The target is a DUF4365 domain-containing protein from Corynebacterium, and the binder is a 68-residue minibinder. Every structure and every binding effect described here is computed; none is measured in a laboratory.

Target sequence: MNPLPKLDERTLHPLDAAIGMTARSEEFSAAYVAQVCAQDGFQFITHRQDYQAIDGDIVFRETNLRVQLKSTTQEKYWKDNFSFPLHKEWLEKWAESKIPVILVLVVINSPDGKWANHDNDLLSFPVRGYWTRVDDFAKNNLYMEAQSKVVSLGTEDRVTSHSIRDWHDVAISAFGGGV

Starting binder sequence: NDPMFSEGLFRISREQAERAVDFYLRLAEHGNPEHRESALRAAAVFAWMYAEIVGADELEEFLRRRAQ

Structure prediction before any mutation:
């Protein structure tokens, strides 16, 4: 029998990671998705070395959903609607995916590098998450000559506590077509 | 209307952080061994959030109780 996994001293009091959170926005974006999933009992798996433009998978009973995580602190994305560039290399990888893929973009409003705030009995972060399905978009744009293609994201694309339902629908869409 | 994700804020309470730590530690213990390291990374981030709310001593006590 293996003993129960224990957090080591660094994870037990992860001051170095917490102090460096402004440099670790990708780990925060992973925790952001992980909380949406955990809230409803679903595992979010992150990939330690994401050379394939896919940062993780959400595990559903029927199948997995691939998640590409991106984060940004750029102010031009801190607004109700914006265009976000998808690099050609990402589209090429997503187009080859055998399961559906979503992009989750976490926009962090932290102009001074401090972005975790204590608010009574809560820890608060000035962030907006957006998501969109990208596997079909990638297939439809594989032969573009440009090095990027924009996607429009707006208030209707916000990640919420209820997004897991839409993500499940995307994941199981692979079973509906008789393919 | 969405207390966790409202109006440009992500909010996590003491109880939510604690539940997330427990969830990912259970996955590390009982889940697919190939994903154990990923589960531990998630647990560590939520442990950090928990400690920011309640302090490191409370985190250590929680982990100690859980280990029994």
């Amino acid at each position: 029998m293996n003993p129960l996994p224990k957090l080591d001293e660094r994870t037990l009091h992860p001051l170095d990671a917490a102090i460096g959170m402004t440099a670790r926005s990708e780990e925060f974006s992973a925790a952001y998705v992980a909380q949406v999933c955990a809230q409803d009992g679903f595992q979010f798996i992150t990939h330690r070395q994401d050379y394939q433009a896919i940062d993780g998978d959400i595990v559903f009973r029927e199948t997995n959903l691939r998640v590409q995580l991106k984060s940004t602190t750029q102010e031009k994305y801190w607004k109700d609607n914006f265009s976000f560039p998808l690099h050609k290399e990402w589209l090429e990888k997503w187009a080859e995916s055998k399961i559906p893929v979503i992009l989750v973009l976490v926009v962090i409003n932290s102009p001074d590098g401090k972005w975790a705030n204590h608010d009574n009995d809560l820890l608060s972060f000035p962030v907006r998450g957006y998501w969109t399905r990208v596997d079909d978009f990638a297939k439809n744009n594989l032969y573009m000559e440009a090095q990027s293609k924009v996607v429009s994201l707006g208030t209707e694309d916000r990640v919420t506590s209820h997004s897991i339902r839409d993500w499940h629908d995307v994941a199981i869409s692979a079973f509906g077509g008789g393919v | 209307n969405d207390p966790m994700f409202s109006e440009g804020l992500f909010r996590i309470s003491r109880e939510q952080a604690e539940r997330a730590v427990d969830f990912y530690l259970r996955l590390a213990e009982h889940g697919n061994p190939e994903h154990r390291e990923s589960a531990l990374r998630a647990a560590a981030v939520f442990a950090w959030m928990y400690a920011e709310i309640v302090g490191a001593d409370e985190l250590e006590e929680f982990l100690r109780r859980r280990a029994q």

How does the starting design sit? In the model, the binder's first strand, residues 9 to 12, runs beside the target's strand around L123 to V127 and shares backbone hydrogen bonds with it. Binder F10 reaches the target's F28, Y32, Q35 and F125. The binder's first helix places F23 against the target's A38, G41, F42 and Q43, while its second helix lies over the target's A31, A34 and F28 and sends S38 and R41 to hydrogen-bond with T46. Near the binder's start, D2 hydrogen-bonds to the target's S161. The third helix stays mostly clear, with only L59 touching the target's L12. This design is the first parent, and each step below is compared with the parent of the moment.

Step 1: A44->H

Binder A44, on the second helix, is a small residue resting against the target's T11. When comparing with the parent, does the A44->H version improve binding to the target?

Prediction: No, modelled binding is on a par, and the parent stays. H44 now reaches the target's P5, L7 and L12, and binder W48 also touches the target's H13. The larger ring finds more neighbors, but these extra contacts seem to add little.

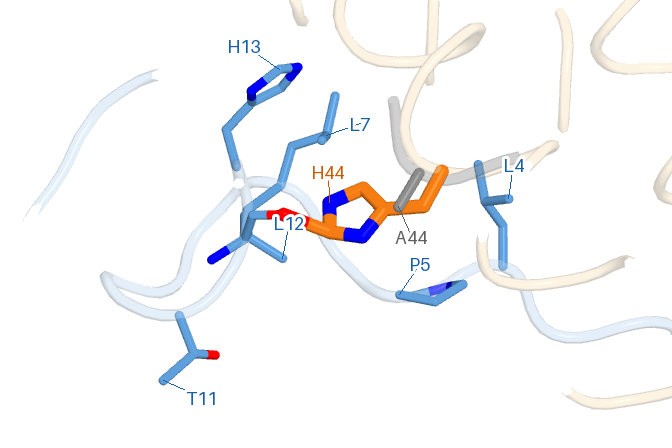
Close-up of A44->H, with the old side chain in gray, the new one in orange and the target's residues L4, P5, L7, T11, L12 and H13 in blue. Dashes in these pictures mark polar contacts in a single prediction; some don't hold up in repeat predictions, and the text doesn't count them.

Step 2: L9->Y with H35->Y

Binder L9 opens the first strand and covers the target's P126. Binder H35, in a loop, lies against the target's I45. Does the variant with both substitutions retain less affinity for the target than the parent?

Prediction: No, it is expected to hold more, and it becomes the new parent. Y9 spreads over the target's S124, F125 and P126, and its backbone pairs with that of V127. Y35 keeps to I45. A likely reason is the broader aromatic surface at position 9, though the two substitutions come together and their shares can't be separated.

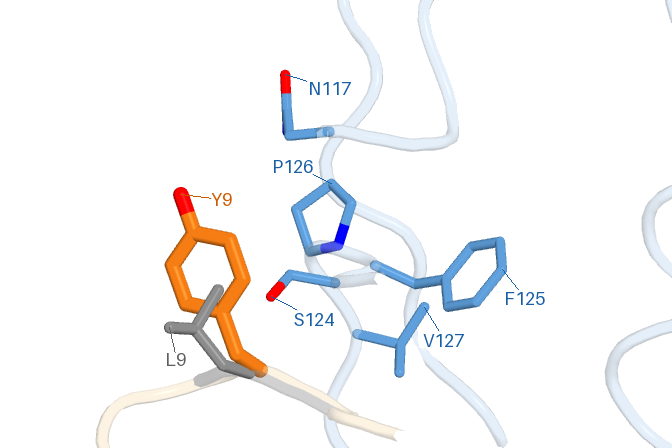
Close-up of L9->Y beside the target's N117, S124, F125, P126 and V127.

Step 3: F5->N with R11->T

Binder F5 sits in a loop among the target's Y32, V36, T160 and S161. Binder R11, on the strand, lies along the target's L122 and S124. With a budget only for variants that improve binding, does this pair qualify?

Prediction: It doesn't; computed binding goes down, and the parent stays. N5 forms hydrogen bonds with the target's Y32 and R158 and with the backbone of V159, but it gives up the greasy contacts of F5. T11 makes only slight contact with L123 and S124. Binder F10 also loses its touch on the target's F28. The result suggests that new polar bonds don't repay the lost side-chain bulk, although neither substitution is tested alone.

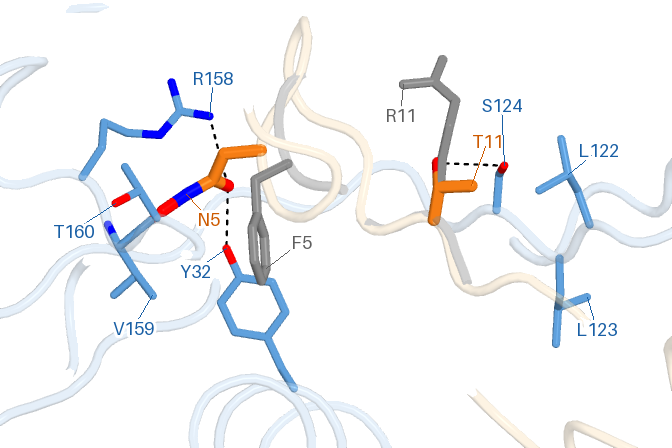
Close-up of F5->N and R11->T with the target's Y32, L122, L123, S124, R158, V159 and T160.

Step 4: A42->L

Binder A42, on the second helix, faces the target but has no steady contact with it. Does A42->L damage binding?

Prediction: It doesn't; binding is predicted to improve, and this design becomes the parent. L42 fills in against the target's A30, A34 and F44. The probable reason is simple: a larger greasy side chain meets a mostly greasy patch that alanine is too short to use.

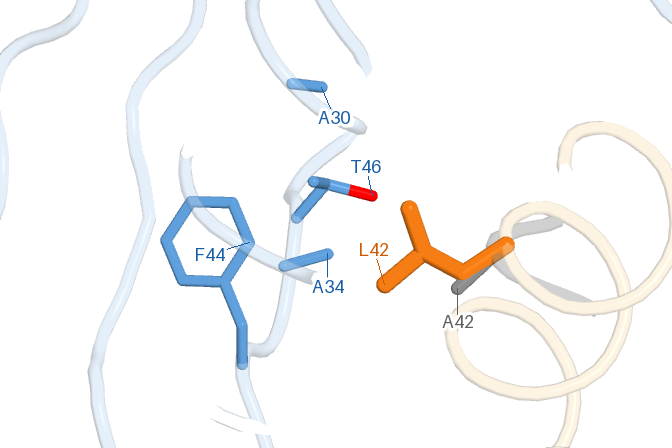
Close-up of A42->L with the target's A30, A34, F44 and T46.

Step 5: F10->Q with F23->M

Binder F10, on the strand, packs against the target's Y32, Q35 and F125. Binder F23, on the first helix, nestles among A38, G41, F42 and Q43 of the target. Does swapping both improve binding, or is it a liability?

Prediction: It's a liability, and a large one; modelled binding falls far below the parent, which stays. The model no longer places either new residue reliably, so no new contacts can be described. Losing two aromatic side chains at once may explain the drop, but the pair doesn't show which loss matters more.

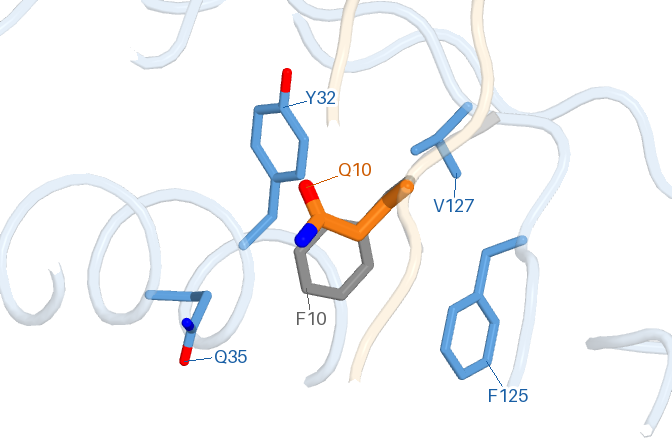
Close-up of F10->Q with the target's Y32, Q35, F125 and V127.

Step 6: V45->T with E52->Q

Both residues are on the binder's second helix. V45 touches the target's A31; E52 hydrogen-bonds to H118 and rests on L123. Compared with the parent, is binding improved by this pair?

Prediction: No, expected binding is on a par, and the parent stays. T45 only grazes A31. Q52 stays on L123, while its backbone now hydrogen-bonds to the target's N117. Binder W48 loses its contact with F125. Both replacements are close in size to the originals, which may be why so little changes.

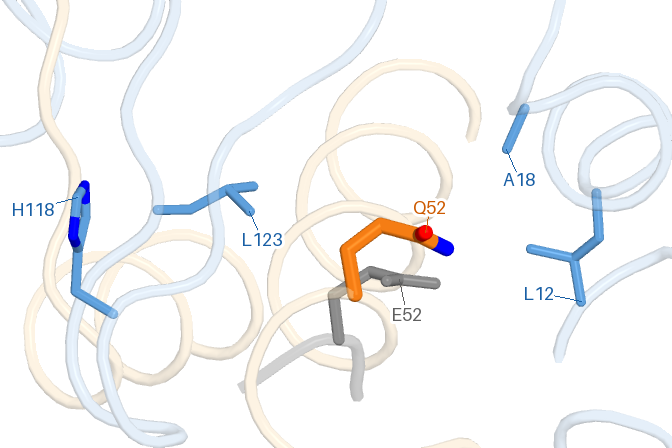
Close-up of E52->Q with the target's L12, A18, H118 and L123.

Step 7: A47->N

Binder A47, on the second helix, has only marginal contact with the target's L7. Does the A47->N variant retain less affinity than the parent?

Prediction: Yes, it is predicted to retain less, and the parent stays. N47 settles on no target residue, and the salt bridge between binder E37 and the target's R48 disappears. The contacts at position 47 are too slight to explain the decline.

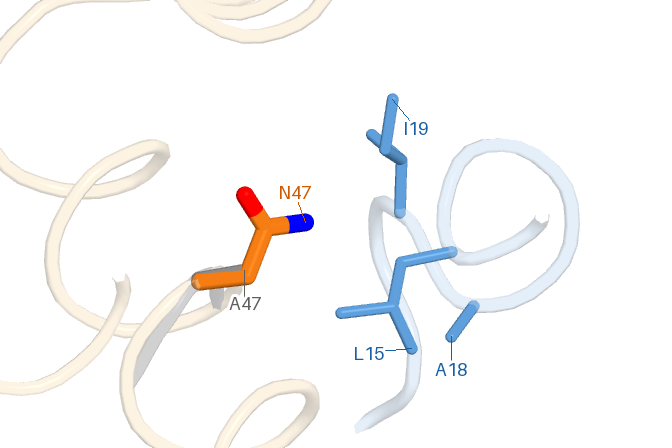
Close-up of A47->N, with the old binder laid onto the new pose, near the target's L15, A18 and I19.

Step 8: L40->E with V45->T and M49->F

All three residues lie on the binder's second helix. L40 scarcely reaches the target's L4, V45 touches A31, and M49 packs among F28, L123 and F125. Does this triple substitution qualify if only improvements are affordable?

Prediction: It doesn't; computed binding is flat, and the parent stays. E40 has no steady partner, and T45 skims the target's R24, E27 and A31. F49 keeps M49's neighbors and adds A31, while binder W48 trades the target's F125 for M21. One greasy residue replacing another at position 49 fits the small effect.

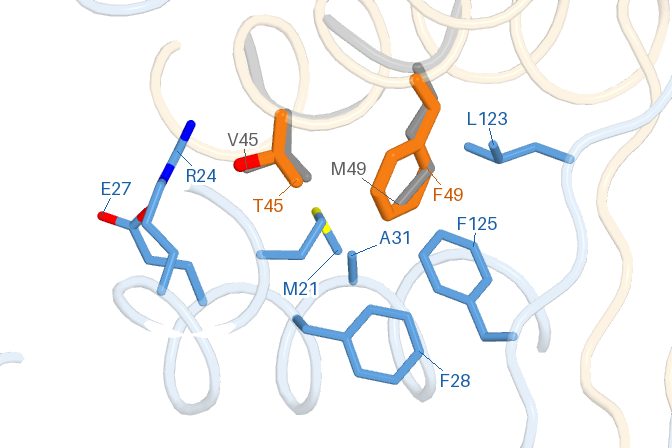
Close-up of M49->F and V45->T with the target's M21, R24, E27, F28, A31, L123 and F125.

Step 9: R14->L with E37->A and A47->P

Binder R14 begins the first helix and shares a backbone hydrogen bond with the target's D121. On the second helix, E37 forms a salt bridge with the target's R48, and A47 lightly meets L7. Does this trio damage binding to the target?

Prediction: It does; modelled binding suffers badly, and the parent stays. L14 keeps the backbone bond and adds contact with L123, P47 touches L7 and L12, and A37 has no steady contact. Binder F46 loses A31 and W48 loses F125. Proline tends to disrupt a helix, so P47 is a suspect, but the three substitutions aren't separated.

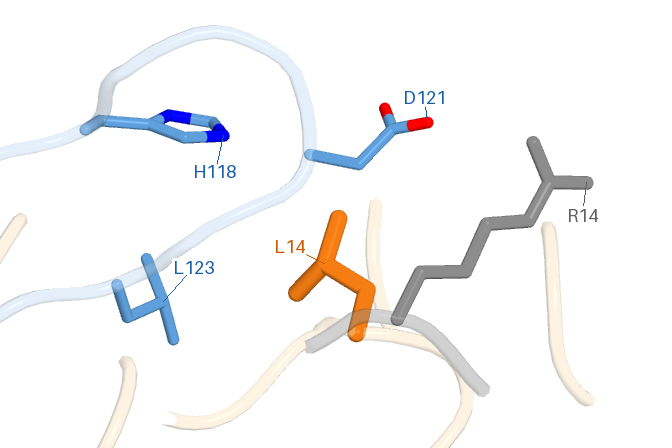
Close-up of R14->L with the target's H118, D121 and L123.

Step 10: L40->Y with E52->F

On the binder's second helix, L40 hardly reaches the target's L4, while E52 hydrogen-bonds to H118 and lies on L123. Does this pair improve binding, or is it a liability?

Prediction: Neither; it is expected to be neutral, and the parent stays. Y40 now lies on the target's P5. F52 gives up the bond to H118 but covers A17 and L123. Greasy contact may simply be standing in for the lost polar one.

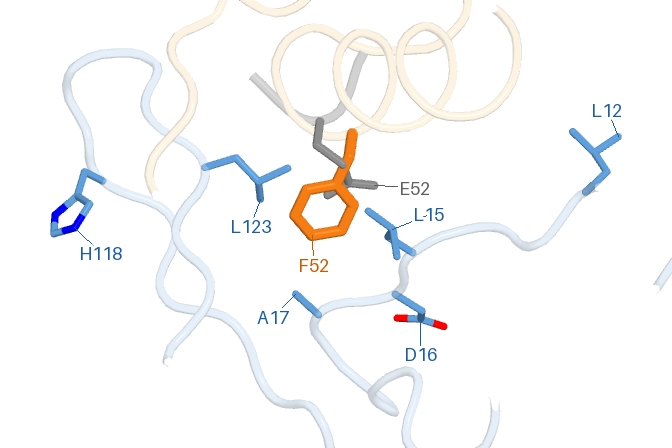
Close-up of E52->F with the target's L12, L15, D16, A17, H118 and L123.

Step 11: M49->F

Here position 49 changes alone. Binder M49 packs against the target's F28, L123 and F125. When comparing with the parent, is binding improved?

Prediction: No, predicted binding is on a par, and the parent stays. F49 holds the same three residues and adds A31, while binder W48 lets go of F125. Both side chains are large and greasy, so this surface appears to accept either.

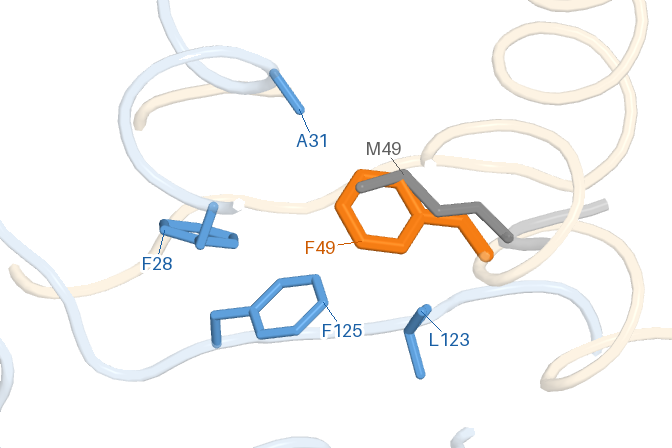
Close-up of M49->F with the target's F28, A31, L123 and F125.

Step 12: F10->L

Binder F10 returns, this time alone. It touches the target's Y32, Q35 and F125, and its backbone pairs with F125. Does the F10->L variant retain less affinity than the parent?

Prediction: Yes, it is modelled as retaining less, and the parent stays. L10 keeps the backbone pairing and its contacts with Y32 and F125 but no longer reaches Q35. Leucine is greasy yet smaller and not aromatic, which suggests that this site needs the full ring.

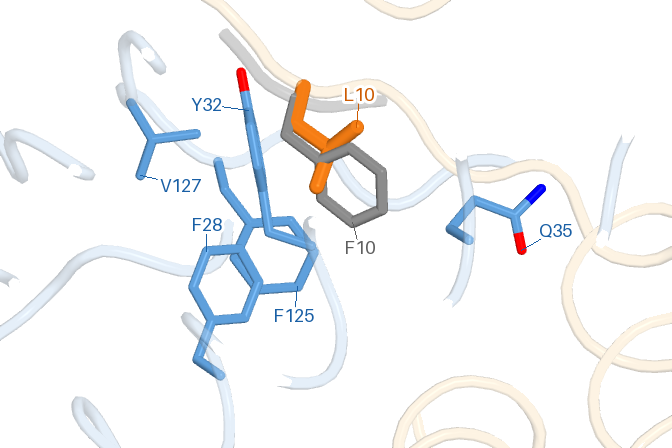
Close-up of F10->L with the target's F28, Y32, Q35, F125 and V127.

Step 13: M4->K

Binder M4, in the loop before the strand, lies on the target's Q35. For a budget that covers only improvements, does M4->K qualify?

Prediction: It doesn't; computed binding goes down, and the parent stays. K4 finds no steady contact, and neighboring binder D2 loses its hydrogen bonds to the target's S161. The likely cause is the exchange of a greasy side chain for a charged one that finds no partner here.

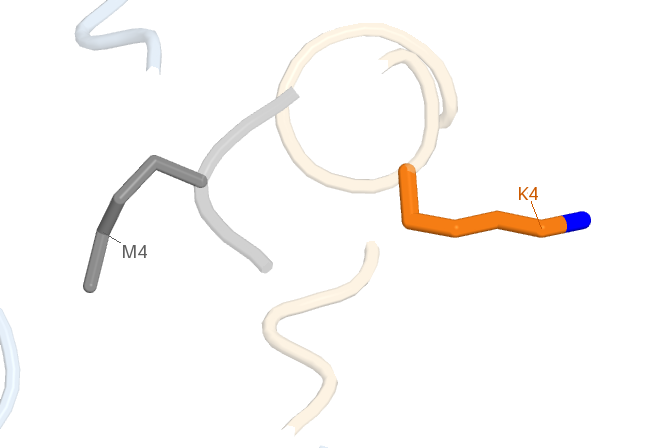
Close-up of M4->K, with the old binder laid onto the new pose and no target residue close enough to be drawn.

Step 14: R26->S with L40->E and F62->W

Binder R26, on the first helix, and F62, on the third, have no steady contact with the target. L40, on the second, scarcely meets L4. Does this trio damage binding?

Prediction: It doesn't; binding is predicted to improve, and this design becomes the parent. None of the three new residues gains a steady target contact, and the salt bridge from binder E37 to the target's R48 is even lost. The contacts therefore don't explain the gain, and no single substitution can be credited.

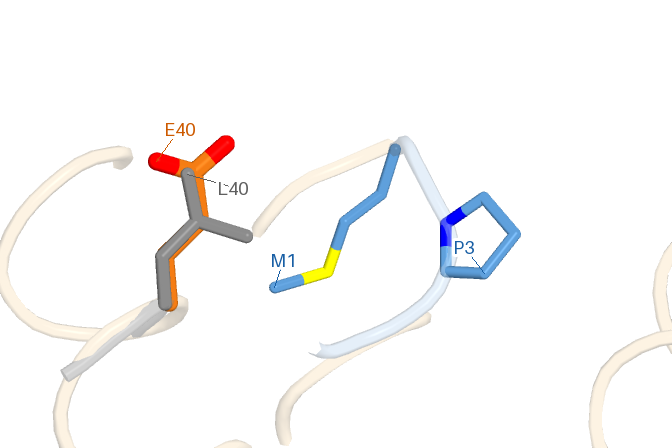
Close-up of L40->E with the target's M1 and P3.

Step 15: Y9->K with A20->Q and L63->V

Binder Y9 covers the target's F125 and P126. A20, on the first helix, just meets Q35, and L63, on the third, just meets L4. Does this trio improve binding, or is it a liability?

Prediction: It's a liability; modelled binding declines, and the parent stays. K9 pairs its backbone with V127 but no longer covers F125 or P126. Q20 gains a hydrogen bond to Q35, and V63 still only brushes L4. Binder Y24 loses its bond to the backbone of A34. Trading an aromatic ring for a charged chain at position 9 is a plausible cause, though it isn't isolated.

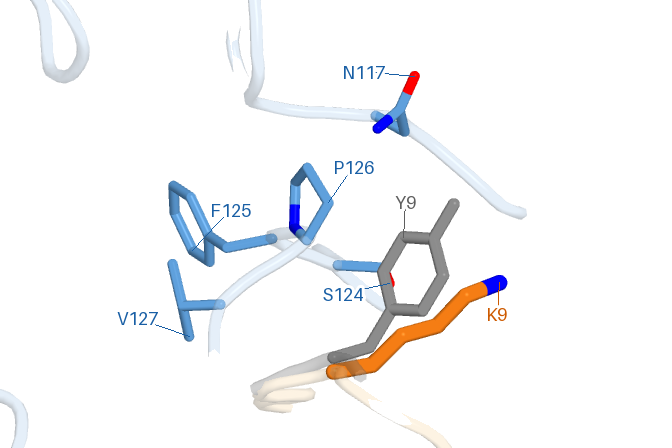
Close-up of Y9->K with the target's N117, S124, F125, P126 and V127.

Step 16: L42->E

Binder L42 packs against the target's A30, A34 and F44. Compared with the parent, does L42->E improve binding?

Prediction: No, binding is expected to decline, and the parent stays. E42 keeps only A34, and binder R14 loses contact with the target's D121. A negative charge probably suits this mostly greasy patch poorly.

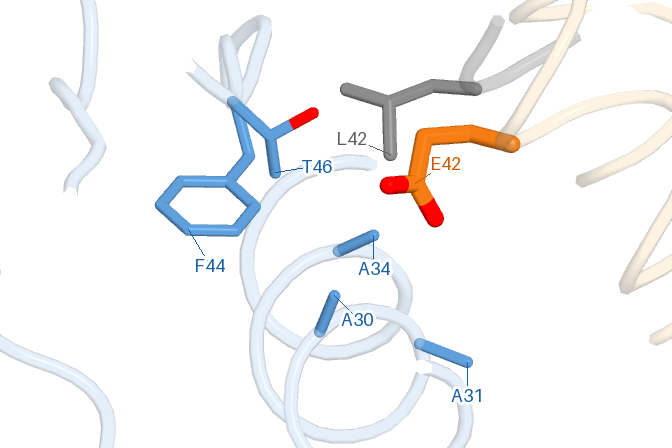
Close-up of L42->E with the target's A30, A31, A34, F44 and T46.

The design that stands at the end

The best design is the parent from step 14. It carries L9->Y, H35->Y, A42->L, R26->S, L40->E and F62->W, and its predicted binding is far better than that of the starting design.

Final binder sequence: NDPMFSEGYFRISREQAERAVDFYLSLAEHGNPEYRESAERLAAVFAWMYAEIVGADELEEWLRRRAQ

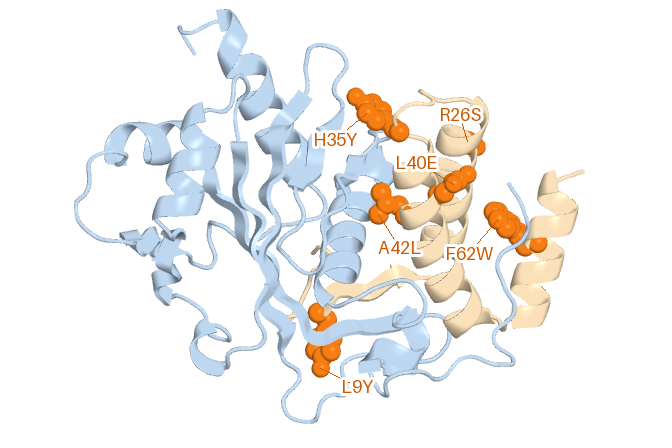
The whole final complex, with the target in pale blue, the binder in pale orange and the side chains that differ from the start as orange spheres.

What does this target want from a binder?

The predictions favor a large aromatic residue at binder position 10, against the target's Y32, Q35 and F125: leucine alone weakens the modelled binding, and glutamine, paired with a change at F23, accompanies a collapse. Position 42 favors a greasy side chain long enough to reach A30, A34 and F44; alanine is too short and glutamate is a poor fit. Position 4 favors methionine over lysine.

Tyrosine at position 9 looks favorable over F125 and P126, and phenylalanine at position 5 looks worth keeping, but both lessons come from combined substitutions. Position 49 accepts methionine or phenylalanine equally. Histidine at 44 is tolerated, as are the changes tried at 45 and 52, though those two are never tested alone.

What is best avoided? The predictions speak against charge in the greasy patches at positions 4 and 42, and against asparagine at 47; proline there is also suspect. The salt bridge from binder E37 to the target's R48 is a poor guide by itself, since it vanishes in weaker designs and in the best one alike. The gain from the trio at 26, 40 and 62 remains unexplained, a reminder that visible contacts don't account for everything.